Reshaping a minibinder against the transcriptional repressor KorC

Our target is the bacterial protein KorC: MNNVIRTETLRPFSDGWTPPTGEEIKAVLSLVEERSGNKFTGVDASKYIGLPSETGRGKGSRTFRRWCKEGGIPYAAWALLCYKAGFGVIWESDEQRGEN

We start from this 94-residue minibinder: GKEKPISVKAVAVNGDDHRELWFFVNIGGKPFQMRVKLKSPDVSEEELIRAVRKRYEEKLAKKLKGYSDEQREEVLKLMEEEAREILKALKEEQ

Predicted starting complex, target first:
């Protein structure tokens, strides 16, 4: 169970953002599943963040698979996934988000 | 009864100064969230459960008024179970 996400992955890019590990990416995908009640695969994630399907049945993006294995997801892609999982808009400061 | 499925998942969001637990609750497809902020990284299980119960009563219980007492209690029970599992994982020395 991937139950820990570091705070520095959930802040604005210019505010000391640290990219997530592959494990943290997988944790966020799992949270999207929990939130929706439906499976949310790497294929679904690739489609959601706008990566083109590479080829073949059930594959999805080769690039996204690499990020899950080796890290290196770009900030914008990560931020979209965090938003879908329910973490809110991580690219805004707390003051601008109005979080309580 | 024939009530909608209930699921709870907790995630620790760790920072330098403090720790947050985020609880993601789903009842029959409807999502709810709750955060518990902890000021000490060395929280005991008893302190953690007390903080979870306090925050539940302050923030989440009112949002669940449309559900039965049994459903609300199951949500809280699952939240406590998730909190214990995260604490165990965080304190494991490997």
């Amino acid at each position: 169970m991937n139950n820990v996400i570091r705070t520095e992955t959930l802040r604005p890019f210019s505010d000391g953002w640290t990219p997530p590990t592959g494990e943290e990416i997988k944790a966020v995908l799992s949270l999207v599943e929990e939130r929706s009640g439906n499976k949310f695969t790497g294929v679904d994630a690739s489609k959601y963040i706008g990566l083109p399907s590479e080829t073949g049945r059930g594959k999805g993006s080769r690039t996204f698979r690499r990020w899950c294995k080796e890290g290196g997801i770009p900030y914008a892609a990560w931020a979209l996934l965090c938003y879908k999982a329910g973490f809110g808009v991580i690219w805004e400061s707390d003051e601008q988000r109005g979080e309580n | 009864g024939k009530e909608k499925p209930i699921s709870v998942k907790a995630v620790a969001v760790n920072g330098d100064d403090h720790r947050e637990l985020w609880f993601f609750v789903n009842i029959g497809g409807k999502p709810f969230q709750m955060r518990v902020k902890l000021k000490s990284p060395d929280v005991s299980e008893e302190e953690l459960i007390r903080a979870v119960r306090k925050r539940y009563e302050e923030k989440l219980a009112k949002k669940l008024k449309g559900y039965s007492d049994e459903q609300r209690e199951e949500v809280l029970k699952l939240m406590e179970e998730e909190a214990r599992e995260i604490l165990k994982a965080l304190k494991e020395e490997q």

Every structure and binding outcome here is a computer prediction, not a measurement.

The binder's first strand pairs with the target's N-terminal stretch, Asn3 to Thr7. The face of its sheet covers the target's Ser30, Leu31, Glu34 and Arg35, on a helix, and Gly86 and Phe87, in a loop. Each step modifies the running best, initially the starting design, and every change is in the binder.

We begin with Trp22Ser and Ile86Val. Trp22, on the second strand, rests on the target's Phe87, while Ile86, on the second helix, grazes its Asn3. Against the running best, the pair likely loses on binding, and no reliable complex emerges. Removing the aromatic ring may be costly, but we cannot separate the two changes.

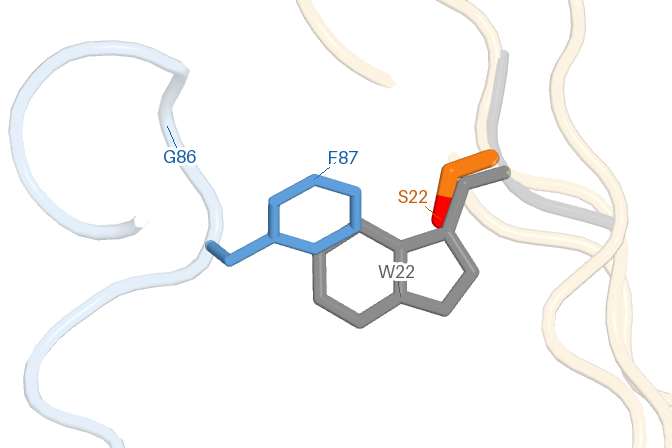
Trp22Ser near the target's Gly86 and Phe87, with the old side chain gray, the new one orange and target residues blue. These views use one predicted model apiece and draw its polar contacts as dashes; the text follows the consensus of the predictions, so the two can differ.

Next come Lys9Tyr and Phe24Val. Lys9, on the first strand, hydrogen bonds to the target's Ser30 and lies against Leu31 and Glu34. Phe24, on the second, touches the target's Leu31, Gly86 and Phe87. This variant is probably far looser than the running best. Its placement is uncertain, and either change could be responsible.

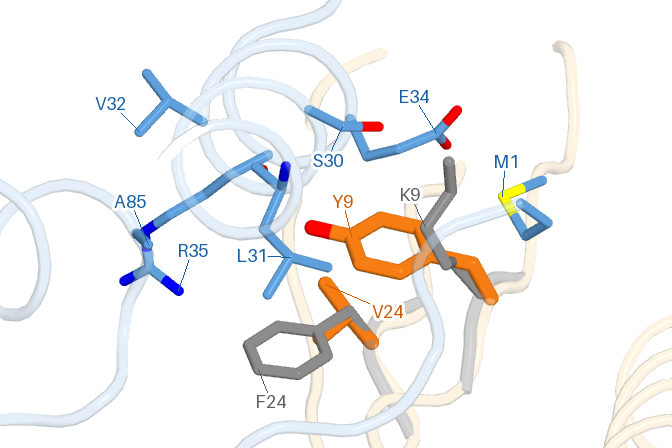
Lys9Tyr and Phe24Val, overlaid on the earlier pose, near the target's Ser30, Leu31, Glu34 and Arg35.

Now we try Trp22Phe alone, altering the ring that meets the target's Phe87. When you put it into the binder, predicted affinity falls, with no dependable pose. In these surroundings, the smaller ring may cover too little of the target.

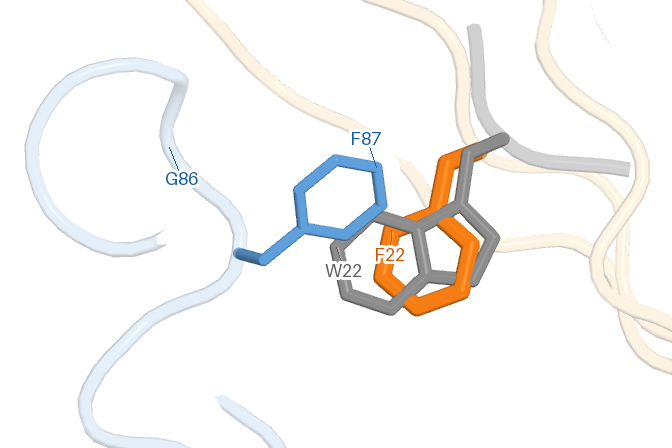
Trp22Phe beside the target's Gly86 and Phe87.

Pro31Ser replaces a third-strand proline that leans on the target's Arg35. This binder should hold the target about as avidly as the running best, which we keep. Serine stays against Arg35 and hydrogen bonds to its side chain and backbone, but the binder's Asn26 loses its bond to the target's Glu34 backbone. Gain and loss may cancel.

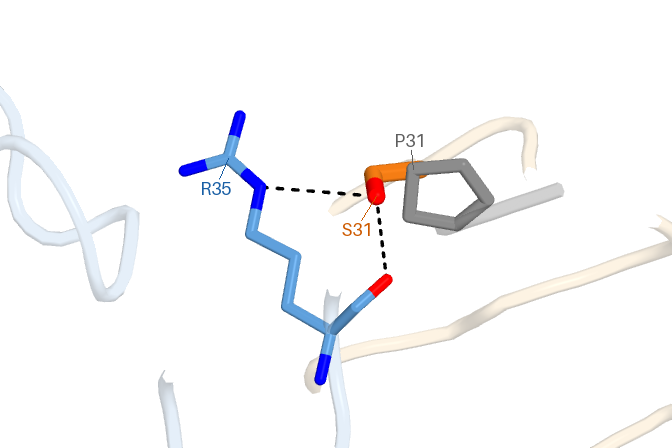
Pro31Ser beside the target's Arg35.

Lys9Glu reverses the charge that sits by the target's Ser30, Leu31 and Glu34. Against the running best, it likely loses on binding. The model cannot settle on a pose. Repulsion from Glu34 is a plausible cause, along with the loss of lysine's own contacts.

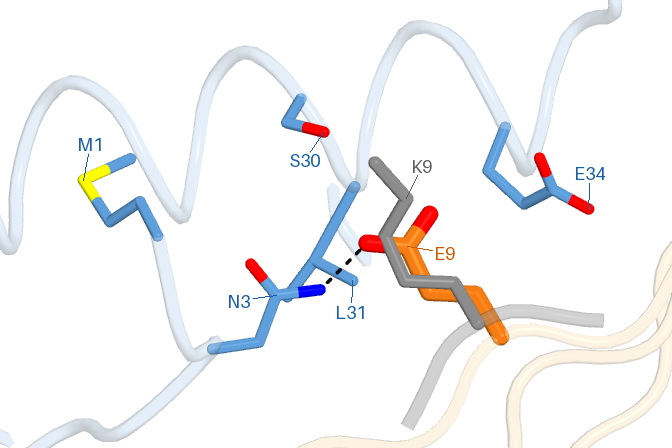
Lys9Glu near the target's Ser30, Leu31 and Glu34.

Then we combine Ile6Thr and Trp22Thr. Ile6, on the first strand, has no lasting contact with the target, whereas Trp22 meets its Phe87. The result is probably looser than the running best, and its docking is unresolved. A small polar residue at 22 may again serve Phe87 poorly, though Ile6Thr could contribute.

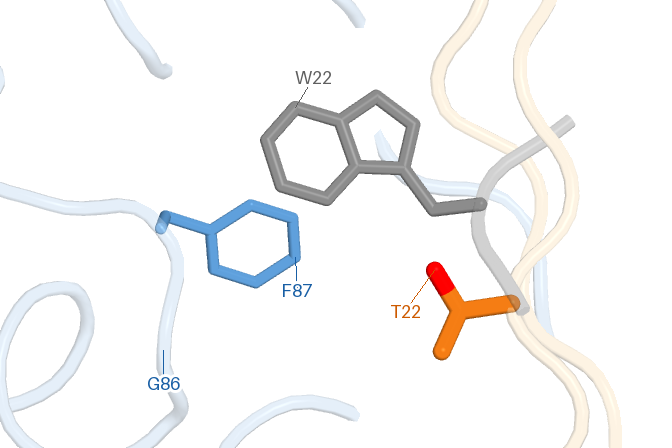
Trp22Thr near the target's Gly86 and Phe87.

The next step joins Val13Phe and Phe24Leu. Val13, on the first strand, touches the target's Thr7 and Leu10, and Phe24 covers its Leu31, Gly86 and Phe87. With both in the binder, predicted affinity falls sharply and no trustworthy pose remains. A ring at 13 might crowd the paired strands, but neither change is isolated.

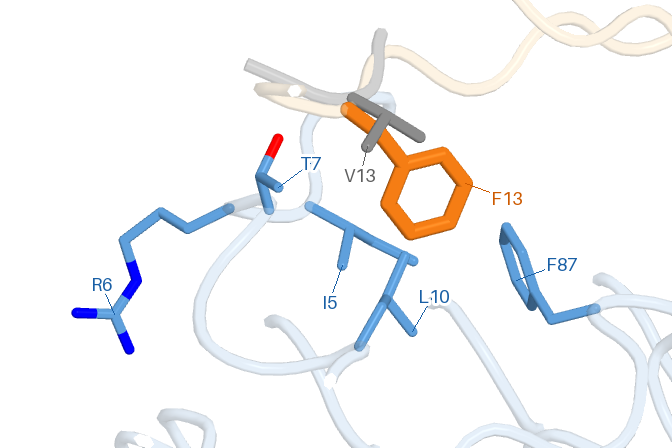
Val13Phe, overlaid on the earlier pose, near the target's Thr7, Leu10 and Phe87.

Now Ile86Val comes alone, at the helix position that just brushes the target's Asn3. This binder should bind more avidly than the running best, and we carry it forward. Valine rests properly against Asn3, perhaps because the shorter side chain lets the target's N-terminal stretch settle closer. That points to Trp22Ser as the trouble in our first step.

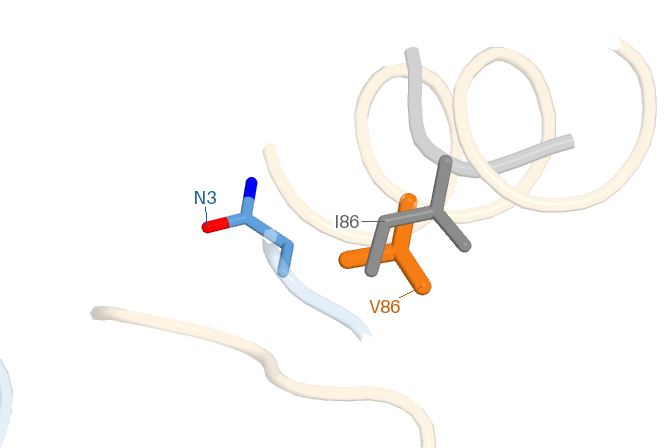
Ile86Val beside the target's Asn3.

Phe24Lys with Pro31Tyr alters both the ring over the target's Leu31, Gly86 and Phe87 and the proline on its Arg35. Against the running best, the pair likely loses heavily on binding, leaving no credible pose. Lysine may bury a charge near Leu31, or tyrosine may crowd Arg35.

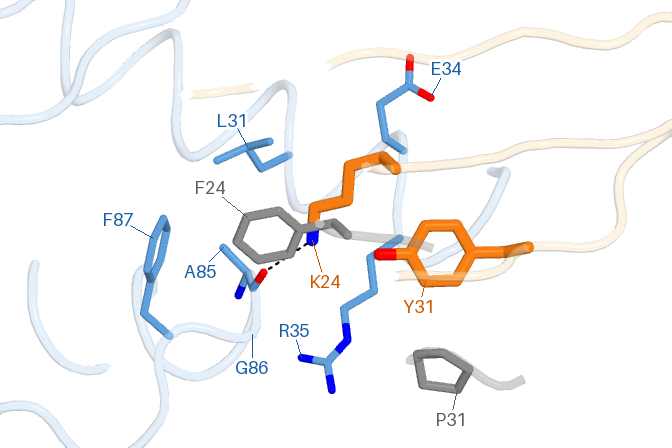
Phe24Lys and Pro31Tyr near the target's Leu31, Glu34, Arg35, Gly86 and Phe87.

Ala12Lys changes a first-strand residue that touches the target's Val4 and pairs, backbone to backbone, with Asn3 and Ile5. It is probably far looser than the running best. The model finds no firm placement, and I infer that a long, charged side chain fits badly where the strands meet.

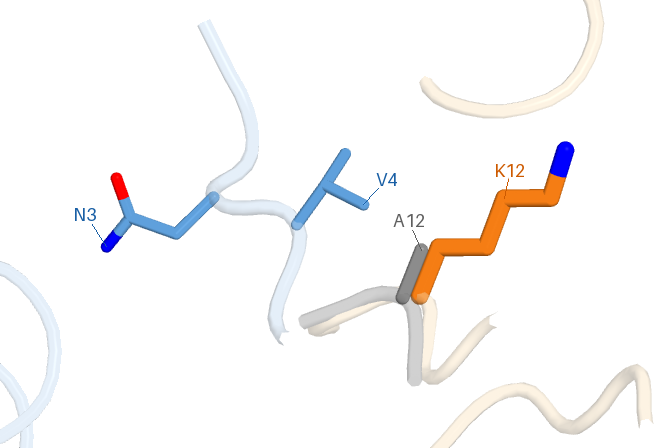
Ala12Lys near the target's Asn3 and Val4.

Met34Tyr falls on the third strand, where methionine makes no regular contact with the target. When you put it in, predicted affinity falls. Tyrosine makes no regular contact either, so the interface does not explain the loss.

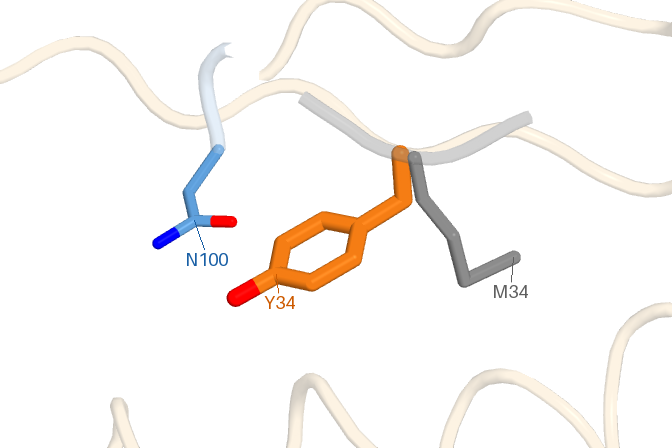
Met34Tyr with the target's Asn100.

Next is Phe24Val by itself, removing the ring from the target's Leu31, Gly86 and Phe87. This binder should bind far more avidly, and it becomes the running best. Valine lies against the target's Glu34 and Arg35. Elsewhere, the binder's Val11 trades Ile5 for Asn3, its Val13 reaches Phe87, and its His18 reaches Thr7. A compact side chain suited to a strand seems to let the whole sheet reseat. Suspicion for the earlier paired loss now falls on Lys9Tyr.

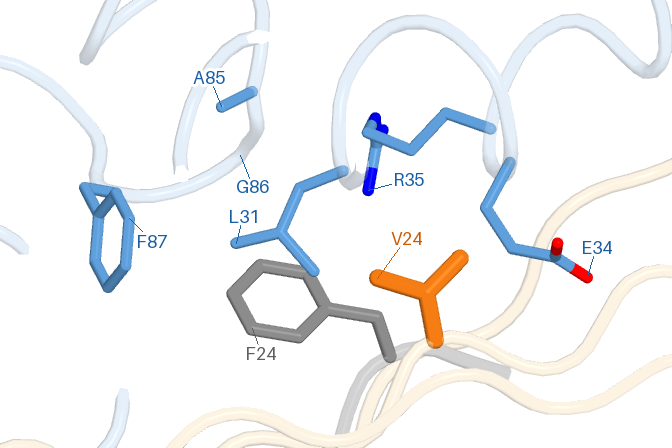
Phe24Val among the target's Leu31, Glu34, Arg35, Gly86 and Phe87.

Lys9Phe replaces a lysine that now lies against the target's Glu34. Against the running best, it likely loses by a wide margin, and no convincing complex forms. Tyrosine, glutamate and phenylalanine all lack lysine's flexible, positively charged arm, which probably suits this acidic neighbor.

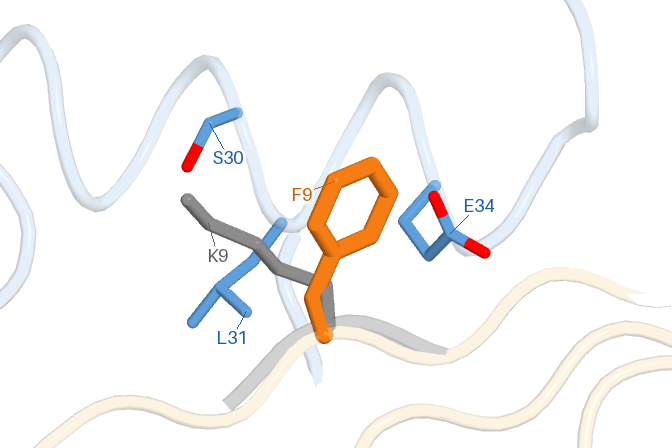
Lys9Phe, overlaid on the earlier pose, near the target's Ser30, Leu31 and Glu34.

Now we pair Trp22Phe with Glu93Gln. Trp22 currently touches the target's Gly86 and Phe87, and Glu93, on the second helix, touches its Met1. The variant is probably tighter than the running best, and both changes go forward. Phe22 keeps those contacts and adds Leu31, while Gln93 moves to Val4. Trp22Phe lost earlier, so context seems to matter: Val24 may leave it room to reach Leu31. The gain could equally come from Gln93.

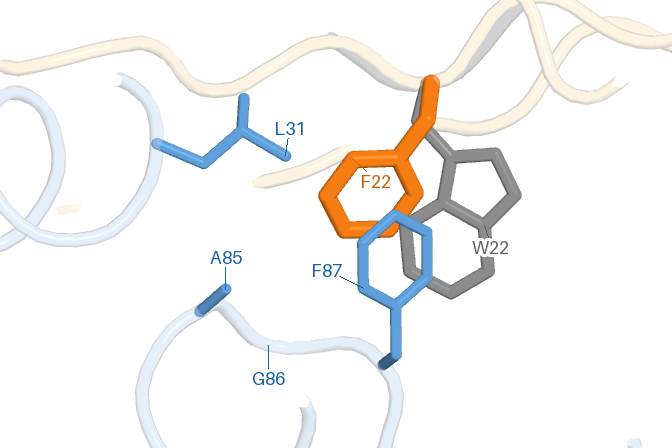
Trp22Phe near the target's Leu31, Ala85, Gly86 and Phe87.

Asn14Ala alters a first-strand residue whose backbone hydrogen bonds to that of the target's Ile5 and Thr7. When you put it in, predicted affinity holds, and the running best stays. Alanine makes the same bonds, suggesting that the main chain does the work here.

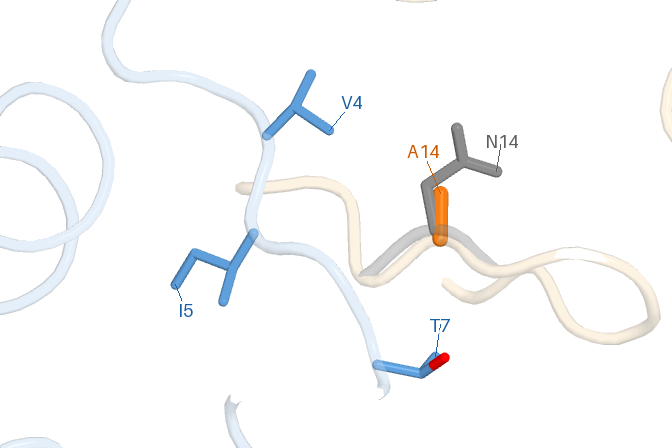
Asn14Ala beside the target's Val4, Ile5 and Thr7.

Val13Ile lengthens the side chain nestled among the target's Thr7, Leu10 and Phe87. This binder should bind about as avidly as the running best, so valine stays. Isoleucine touches the same residues, and the pocket apparently accepts either branched hydrophobic group.

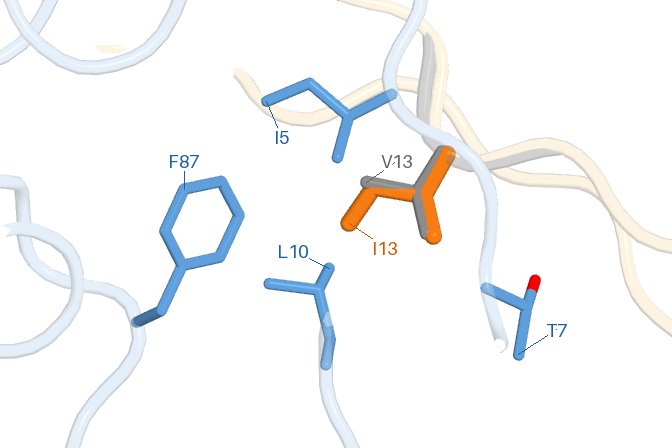
Val13Ile among the target's Ile5, Thr7, Leu10 and Phe87.

Val13Pro puts proline at that same spot by the target's Thr7, Leu10 and Phe87. Against the running best, it likely loses heavily on binding, with no well-defined pose. Proline lacks a backbone amide hydrogen and restricts the chain, so it probably distorts the pairing strand.

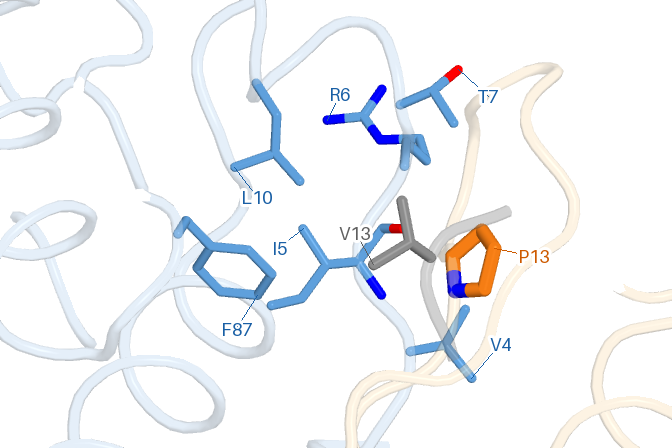
Val13Pro, overlaid on the earlier pose, near the target's Ile5, Thr7, Leu10 and Phe87.

We also combine Asn14Ala and Pro31Gly. Asn14 pairs with the target's Ile5 and Thr7, and Pro31 leans on its Arg35. This variant is probably looser than the running best. Ala14 keeps the pairing, but Gly31 hardly reaches Arg35. Although the binder's Lys9 picks up Ser30, its Asn26 and Gln33 lose bonds to the target's Glu34 and Gly86 backbones, and its Leu90 leaves Val4. Since Asn14Ala alone tied, glycine is the likelier cause, perhaps by loosening the strand.

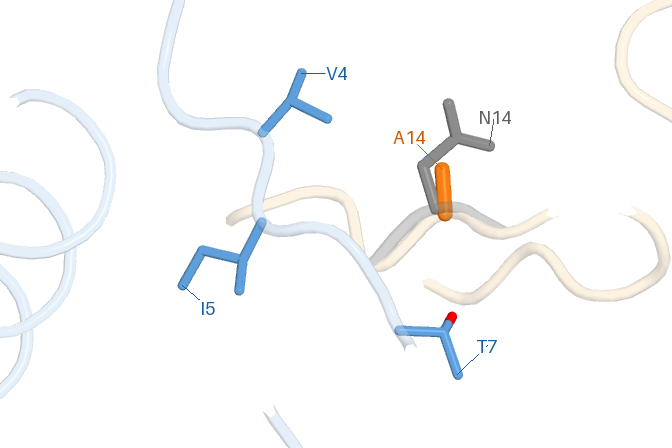
Asn14Ala near the target's Val4, Ile5 and Thr7.

The best design overall carries Ile86Val, Phe24Val, Trp22Phe and Glu93Gln. It is predicted to bind far better than the start, with a confidently modelled interface.

Here is its sequence: GKEKPISVKAVAVNGDDHRELFFVVNIGGKPFQMRVKLKSPDVSEEELIRAVRKRYEEKLAKKLKGYSDEQREEVLKLMEEEAREVLKALKEQQ

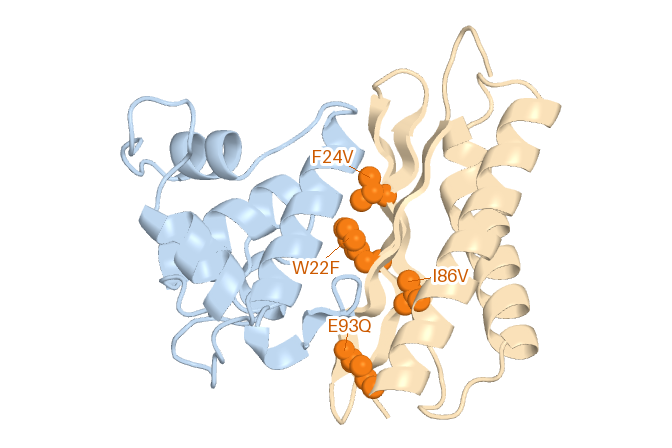
The final complex, with the target pale blue, the binder pale orange and side chains that differ from the start as orange spheres.

So what does KorC want? The predictions favor an undistorted binder strand whose positions 12 and 14 pair with the backbone of the target's Asn3, Ile5 and Thr7. They favor small alanine at 12, and valine or isoleucine at 13 against the target's Thr7, Leu10 and Phe87. Position 14 accepts asparagine or alanine.

Across the binder's sheet, they favor lysine at 9 beside the target's Glu34, compact valine at 24 against its helix, and an aromatic ring at 22 over its Gly86 and Phe87, with phenylalanine favored only in the company of Val24 and Gln93. Proline or serine at 31 meets the target's Arg35, supported by hydrogen bonds from the binder's Asn26 and Gln33. On the binder's helix, valine at 86 suits the target's Asn3.

The predictions argue against an acidic or aromatic residue at 9, lysine at 12, proline at 13 and tyrosine at 34. Less directly, from paired changes, they also discourage small polar residues at 22 and glycine at 31.